# Nanobody variants against a Stenotrophomonas SMI1/KNR4 family protein

The target was an SMI1/KNR4 family protein from Stenotrophomonas, or possibly one domain of it.

Target sequence: MTHDEWNELLREINRACLASIPHDSDPSPFGFGLSQLVDRYPEHPISALATDAMARKAEWLGLPPATPAQIERAEHRLGIQLPAEYRRFLEVSNGFLLPGRAITSYLPIELVQPLGVNYPDVAAFWKKMLDGLENEVPDLLEGRLENTLQISGPPNDRWDFILLDDRAGSEGVEPSMFNLGHIGPSDPFGMDAEMRNALAYLQRHA

Starting nanobody, numbered sequentially along the chain: DVQLQASGGGSVQAGGSLRLSCVASQNVNDFFLIGWYRQVPGSQRERVALIRNSRIFYAGSVEGRFTISRDNAKNSIYLQMNNLKPEDSAVYYCRAVSRGDYWGQGTQVTVSS

In silico complex, binder last:
């Protein structure tokens, strides 16, 4: 998608999210509002952003666009090139609060860290489960789960994460985005498809 | 805890058909993996057909003859088995995997020459 198409999509998502959360204390259709995020994760940096949004009565749940320098620094720090549509999203909004899916947020790129750093017990649990299936289901992350990058904020009540698999050791393969939830890892998806699905869900429940 | 109830087994002549059903105690979309295994006495359980998210995987020996499907409204999966052969005789088990690994009790399929 182009920059203008991304901007239009995020504005539509923003309107639908605000309509679903008429007050900052009300849960979203996915069970989480700004005050719930702050109450549950008061020490997490994303909660400072949520607190500021509530104090300003913000009409925009996105964040200032990432600059080329911010993205370049993050790619060097993380040792990857970001997937194209995720990069385009960041160039319109460097994160998003309550994006209308089963996650609390998309993090500013500066806060992105490996799942194994943030949630080592979650990573270990699913790694053990997936290793037990290695001969029955092809293409199961191959023990990379703890090194996948967590781009979503601290989990909601459903314990969902949006992750990047950098496919370590795979030449010319772009990093893949996927969800890890209570049911396990999803098939890979693009950031644009994920956000269109989020909008469609919000519009059905508005 | 998840409960799985398999049914629909029986005896048929070679070339015949059967449809197996497995009813789960929860929505069948709430599993990372759900599907069918089979076991002949004295052997290990072997994969027959699995649904992982949006993808379906069949054992080579059953591809083209068996079809797995699901019905979310009934919390069920099915295995349509066509052109059955004596080597398809086994106890068939449904399995579901999420944060746990769950097995049904199984249903006997017997195919006569």
């Amino acid at each position: 998608m182009t920059h203008d198409e991304w901007n239009e999509l995020l504005r539509e998502i923003n309107r639908a999210c605000l309509a679903s959360i008429p007050h900052d204390s009300d849960p979203s259709p996915f069970g989480f509002g700004l005050s719930q995020l702050v109450d549950r994760y008061p020490e997490h940096p994303i909660s400072a952003l949520a607190t500021d949004a509530m104090a300003r009565k913000a009409e925009w749940l996105g964040l200032p666009p990432a600059t080329p320098a911010q993205i370049e620094r993050a790619e060097h720090r993380l040792g990857i090139q970001l997937p194209a549509e995720y990069r385009r999203f960041l160039e319109v909004s460097n994160g998003f609060l309550l994006p209308g899916r089963a996650i609390t947020s998309y993090l500013p790129i500066e806060l992105v860290q490996p799942l194994g750093v943030n949630y080592p017990d979650v990573a270990a649990f699913w790694k053990k489960m997936l290793d037990g299936l290695e001969n029955e289901v092809p293409d199961l992350l191959e023990g990379r789960l703890e090194n996948t990058l967590q781009i979503s904020g601290p989990p909601n009540d459903r314990w969902d994460f949006i992750l990047l698999d950098d496919r370590a050791g795979s030449e010319g393969v772009e990093p893949s985005m996927f969800n890890l939830g209570h049911i396990g890892p999803s098939d890979p998806f693009g950031m644009d498809a994920e956000m269109r699905n989020a909008l469609a869900y919000l519009q059905r429940h508005a | 805890d998840v409960q799985l109830q398999a049914s629909g087994g029986g005896s048929v002549q070679a070339g015949g058909s059967l449809r197996l059903s497995c009813v789960a105690s929860q929505n069948v979309n709430d599993f990372f993996l759900i599907g069918w295994y089979r076991q002949v006495p004295g052997s290990q359980r072997e994969r027959v057909a699995l649904i992982r998210n949006s993808r379906i995987f069949y054992a080579g020996s059953v591809e083209g003859r068996f079809t797995i499907s699901r019905d979310n409204a009934k919390n069920s999966i099915y295995l349509q088995m066509n052109n059955l052969k004596p080597e398809d005789s086994a106890v068939y088990y449904c399995r579901a995997v999420s944060r746990g690994d769950y097995w049904g009790q199984g249903t006997q399929v017997t195919v006569s020459s």

No experimental measurements were used, and all structures and binding effects are computational predictions.

## Target Glu136 and the nearby loops

The first variant was Arg95Lys, in the binder's CDR3, where the arginine formed a salt bridge with target Glu136. When it was introduced into the starting design, predicted binding declined, and the starting design remained the baseline. The variant could not be placed reliably on the target, so its contacts are unknown. Lysine keeps the positive charge, which suggests that arginine's reach or its broad hydrogen-bonding head also mattered.

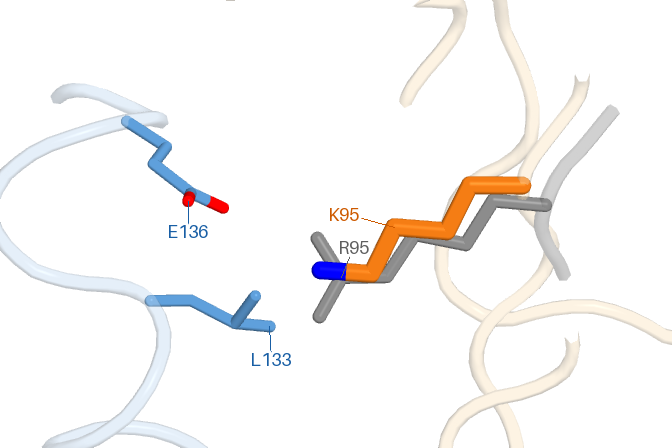
Arg95Lys beside target Leu133 and Glu136, with the old side chain in gray, the new one in orange and target residues in blue. Each close-up shows one of several predicted models, with close polar atoms joined by dashes; some don't hold up in repeat predictions, and the text doesn't count them.

Arg52Lys changed a CDR2 residue that lay against target Val137 and Leu140. With this substitution, the prediction was for much tighter binding, and the variant became the baseline. Lys52 kept both contacts, while binder Ser98 gained one with target Ile183. A smaller side chain may have let the nanobody settle better, although the contacts alone do not explain so large a gain.

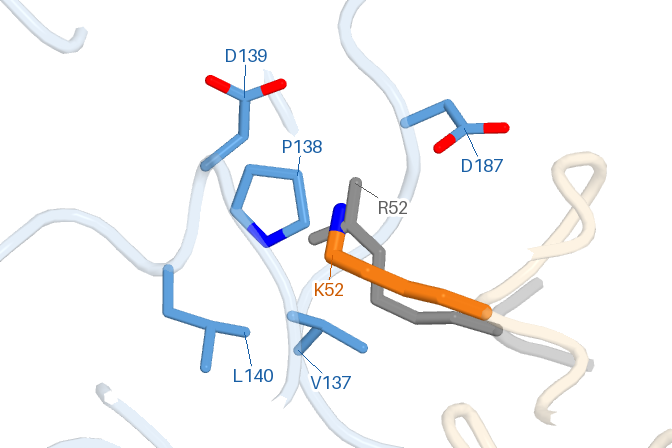
Arg52Lys with target Val137, Pro138, Asp139, Leu140 and Asp187.

Asp30Phe replaced a CDR1 residue that only grazed target Ile183. Swapped into the baseline, it left predicted binding about the same and was not kept. The phenylalanine made equally little contact, and binder Ser98 lost its contact with Ile183. Position 30 probably lay too near the rim for a large hydrophobic ring to help.

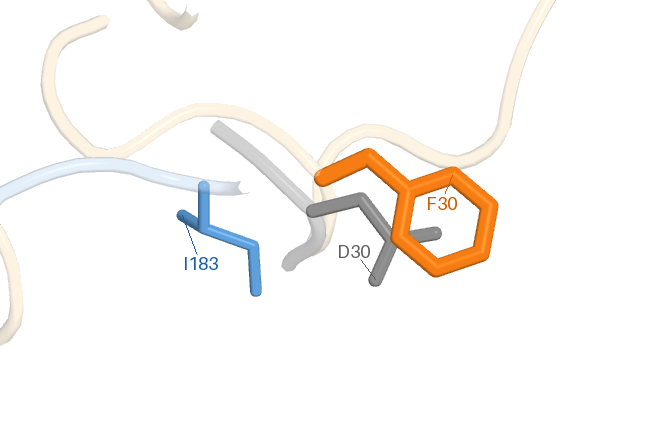
Asp30Phe near target Ile183.

## CDR3 at target Phe125, Trp126 and His182

Arg99Met altered a CDR3 residue resting on target Phe125, Trp126 and His182. The substitution enhanced predicted affinity and joined Lys52 in the baseline. Methionine touched the same rings, and binder Lys52 gained a hydrogen bond to the backbone of target Asp139. A flexible, uncharged side chain plausibly covered this aromatic patch without the cost of partly burying a charge.

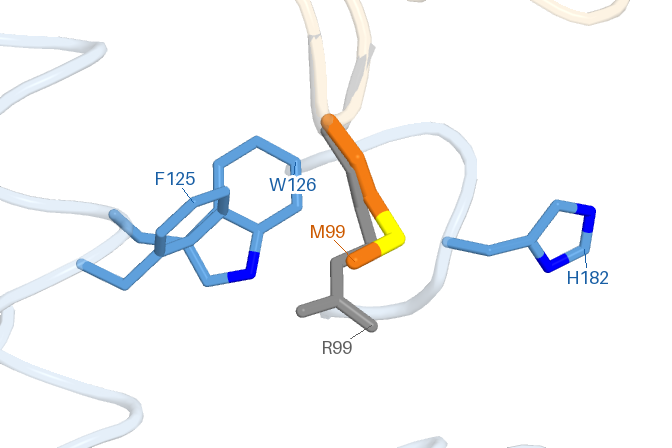
Arg99Met with target Phe125, Trp126 and His182.

Next door, Ser98Leu enlarged a binder residue that touched target Ile183. In terms of predicted binding, it was a large step backward and was dropped. Leucine reached His182 as well as Ile183, and binder Lys52 traded its Asp139 hydrogen bond for a salt bridge with target Asp187. However, binder Phe32 lost its backbone hydrogen bond with Ile183, and binder Asn53 lost contact with Asp187. The extra bulk may have pushed this target loop out of register with the nanobody.

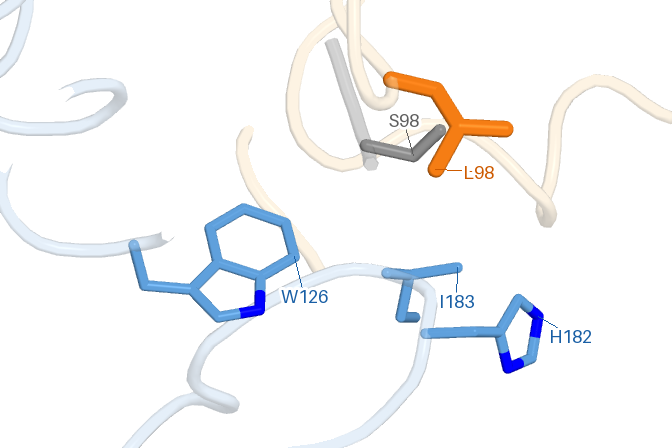
Ser98Leu with target Trp126, His182 and Ile183.

## CDR2 and the loops bearing target Asp139 and Asp187

Arg55Met replaced a CDR2 arginine that formed a salt bridge with target Asp139. It probably made little difference to binding, according to the prediction, and the baseline kept arginine. Methionine had no lasting contact with the target. The salt bridge therefore seemed dispensable, as ion pairs often are when water competes for both partners.

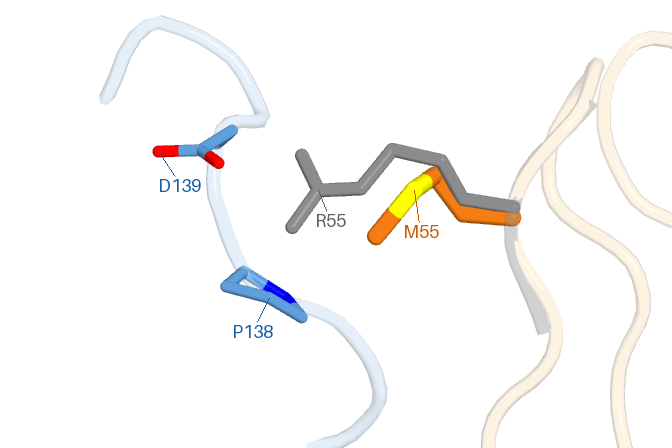
Arg55Met with target Pro138 and Asp139.

Phe57Met changed a CDR2 ring that lay against target Val137 and Pro138. When it was introduced, predicted binding held roughly steady, and it was not adopted. Methionine retained only Pro138, while binder Leu33 picked up Val137. This small nonpolar surface apparently did not require an aromatic partner.

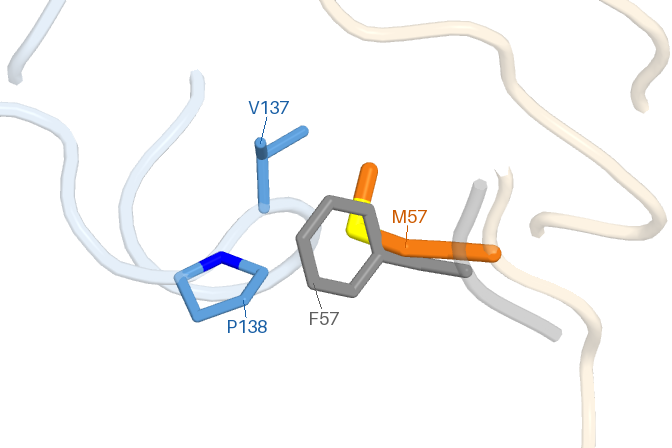
Phe57Met with target Val137 and Pro138.

Asn53Arg replaced a CDR2 residue that hydrogen-bonded to the backbone of target Pro185 and touched Ser186 and Asp187. With arginine there, modelled binding was much looser, so the baseline stood. Arginine preserved those interactions and added a contact with target Ile183 and a hydrogen bond to the Gly184 backbone. Binder Phe32 and Leu33 also gained contacts with target Leu140 and Val137, respectively. These additions do not explain the decline, though confining a long, charged side chain against the loop may have been costly.

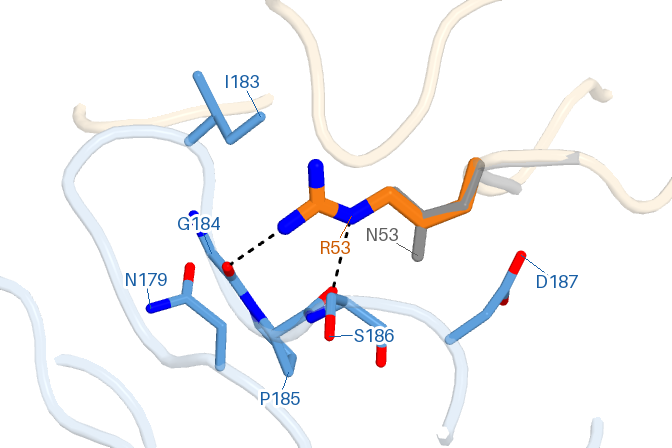
Asn53Arg with target Asn179 and the stretch from Ile183 to Asp187.

## Around the target helix and the His182–Asp187 loop

Met99Gly removed the CDR3 side chain that covered target Phe125, Trp126 and His182. Swapped into the baseline, it severely impaired predicted binding and was discarded. Glycine only skimmed those residues, along with target Met129 and Ile183. Binder Phe32 lost target Leu133 and Gly184 while gaining Leu140, and binder Leu33 gained Val137. The likely costs were an uncovered aromatic patch and a floppier CDR3.

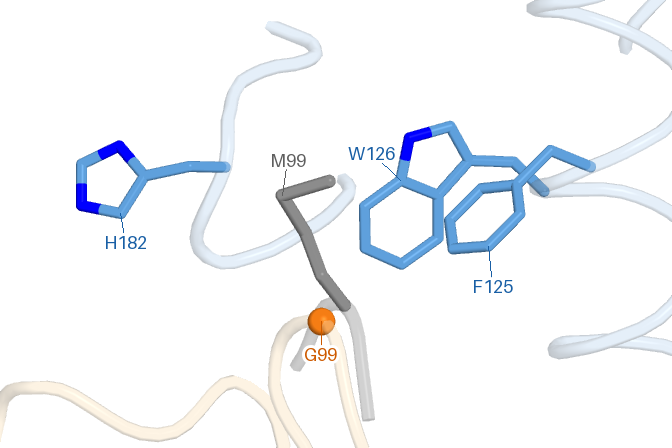
Met99Gly with target Phe125, Trp126 and His182.

Asn53Ser shortened the binder residue that bonded to the target Pro185 backbone and touched Ser186 and Asp187. The substitution sharply reduced predicted affinity and was not kept. Serine made only faint contact with Asp187. Binder Ser54 lost its backbone hydrogen bond to Asp187, Phe32 lost target Ile183, and Lys52 switched from Asp139 to a salt bridge with Asp187. With both a longer and a shorter replacement faring poorly, asparagine seemed to supply a hydrogen bond at just the reach this loop allowed.

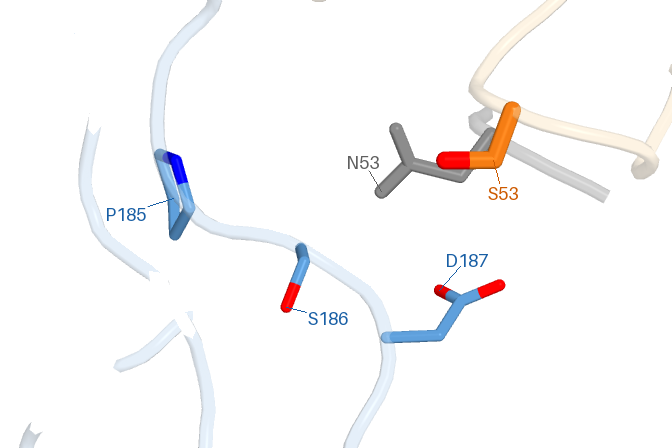
Asn53Ser with target Pro185, Ser186 and Asp187.

Leu33Ser placed a small polar residue in CDR1, where leucine had met Leu133 of the target helix. For predicted binding, this was a major setback, and the baseline was unchanged. No dependable bound arrangement emerged. Leucine may have mattered both as a hydrophobic partner for the helix and as support for the nanobody's own loops.

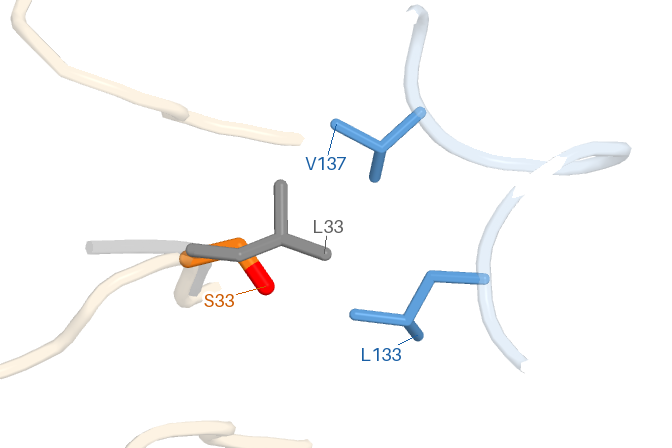
Leu33Ser with target Leu133 and Val137.

Ser54His changed a CDR2 residue that hydrogen-bonded to target Asp187 through both its backbone and its side chain. It probably impaired binding, by a wide computed margin, and was dropped. Histidine made neither bond and only brushed Asp187, while binder Lys52 lost its bond to target Asp139. A short hydroxyl side chain can grip a carboxylate together with its own backbone NH, a geometry that the larger ring presumably could not reproduce.

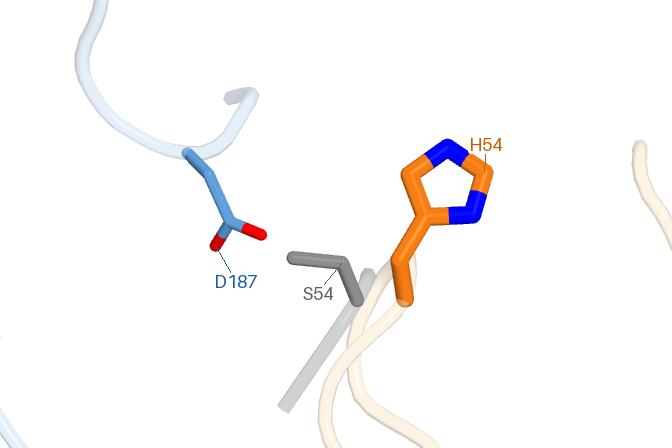
Ser54His beside target Asp187.

Asp101Glu lengthened a CDR3 residue that had only marginal contact with target Met129. When it was introduced, predicted binding declined steeply, so aspartate stayed. Glutamate made no persistent target contact. Binder Phe32 and Ser98 both lost target Ile183, Phe32 gained Leu140, and Lys52 again exchanged Asp139 for a salt bridge with Asp187. The original contact was too slight to explain the loss, so aspartate may instead have helped to shape CDR3.

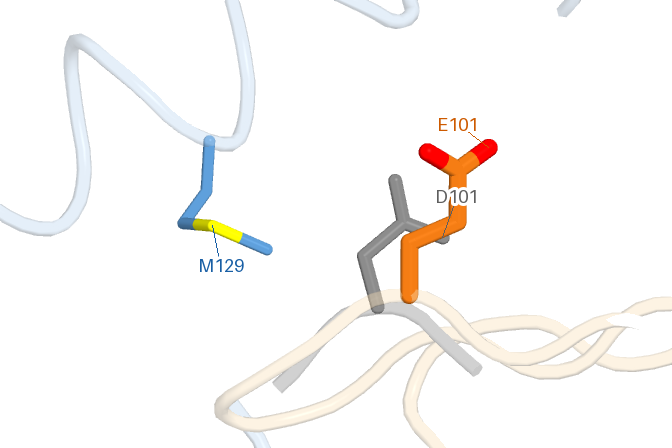
Asp101Glu near target Met129.

Arg95Ile put a branched hydrophobic residue in place of the binder's salt-bridge partner for target Glu136. With isoleucine there, the prediction was for far looser binding, and the variant was set aside. As with lysine, the complex could not be modelled with confidence. Isoleucine cannot pair with a carboxylate, and the two results together pointed to a need for both arginine's charge and its shape.

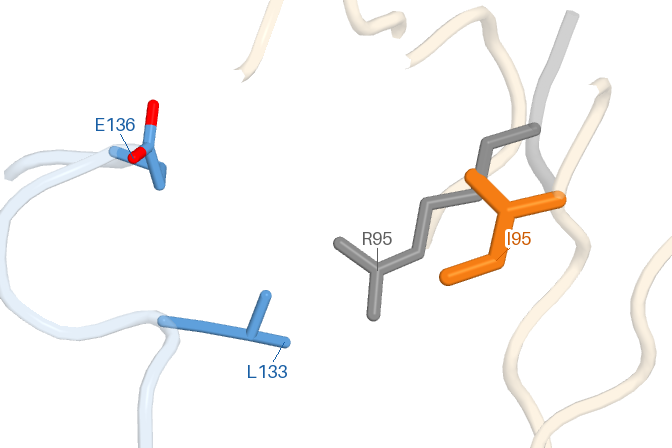
Arg95Ile with target Leu133 and Glu136.

## CDR2 and its flanking CDRs

Another variant combined Asn53His, Phe57Tyr and Met99Gly. In the baseline, binder Asn53 engaged target Pro185 through Asp187, Phe57 touched Val137 and Pro138, and Met99 covered Phe125, Trp126 and His182. Swapped in together, the substitutions greatly impaired predicted binding, and none was carried forward.

His53 and Tyr57 reproduced their predecessors' contacts, including the Pro185 hydrogen bond, whereas Gly99 again only skimmed the aromatic patch. Binder Phe32 traded target Ile183 for Leu140, Leu33 gained Val137, and Lys52 moved from Asp139 to Asp187. Met99Gly had been very damaging alone and could account for the result, leaving the effects of the other two unresolved.

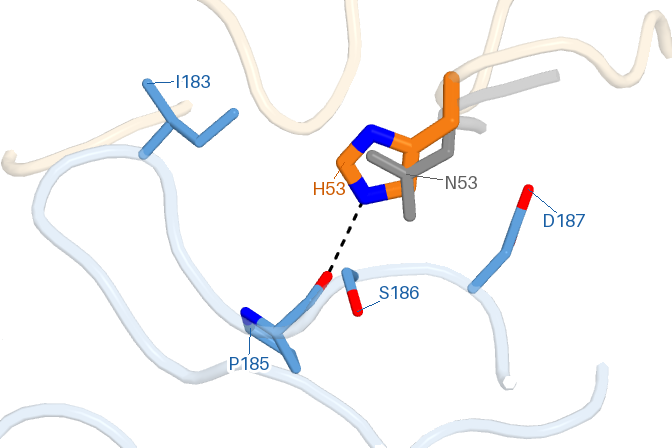
Asn53His with target Ile183, Pro185, Ser186 and Asp187.

Asp30Asn, Lys52Glu and Phe57His were also tried together. Binder Asp30 had grazed target Ile183, Lys52 had touched Val137 and Leu140 and bonded to the Asp139 backbone, and Phe57 had lain against Val137 and Pro138. The substitutions enhanced predicted affinity, and all three entered the baseline.

Asn30 and His57 kept the earlier contacts. Of lysine's partners, Glu52 retained only Val137, and it sat near the similarly negative target Asp187. Binder Arg55 exchanged its Asp139 salt bridge for a hydrogen bond to the target Pro138 backbone. These contacts do not explain the gain, and no single substitution can be credited. The result did suggest that positive charge at position 52 was not essential.

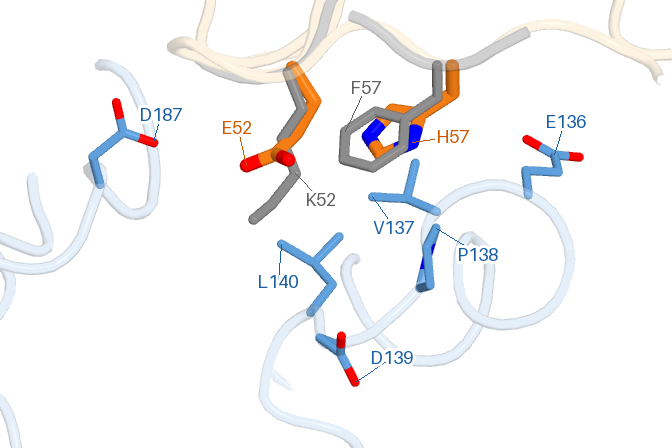
Lys52Glu and Phe57His with target Glu136 through Leu140 and Asp187.

## The interface as a whole

That last variant was the best overall, with a confidently modelled interface and far stronger predicted binding than the start. It differed from the starting design by Asp30Asn, Arg52Glu, Phe57His and Arg99Met.

Final sequence: DVQLQASGGGSVQAGGSLRLSCVASQNVNNFFLIGWYRQVPGSQRERVALIENSRIHYAGSVEGRFTISRDNAKNSIYLQMNNLKPEDSAVYYCRAVSMGDYWGQGTQVTVSS

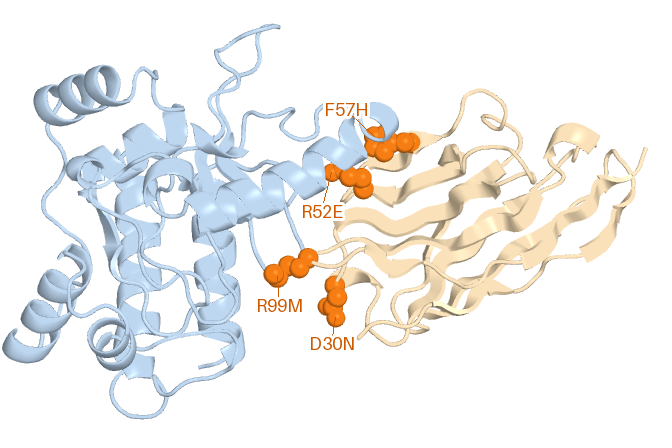
The final complex, with the target in pale blue, the binder in pale orange and side chains that differ from the start as orange spheres.

The predictions favor arginine at binder position 95, paired with target Glu136, which also accepted hydrogen bonds from the unvaried framework residues Tyr37 and Arg47. They favor hydrophobic cover for the target helix, with binder Leu33 against Leu133 and methionine at position 99 against Phe125, Trp126 and the nearby His182. Binder Phe32 and Val97 also met this helix but were never varied.

Along the target's His182–Asp187 loop, the predictions favor compact polar residues: Asn53 for the Pro185 backbone, Ser54 for Asp187 and Ser98 beside Ile183. Binder Phe32 and Met99 added backbone hydrogen bonds to this loop in the final design. Asp101 is best retained despite its marginal contact.

Binder positions 30, 55 and 57 appeared more tolerant. At position 52, lysine was strongly preferred to arginine, while glutamate was tried only in combination. The predictions argue against replacing Arg95, shrinking residues 33 or 99, enlarging residues 54, 98 or 101, or putting arginine or serine at 53. Extra contacts were no guarantee of better predicted binding, and a new salt bridge from Lys52 to target Asp187 appeared only in variants that fared much worse.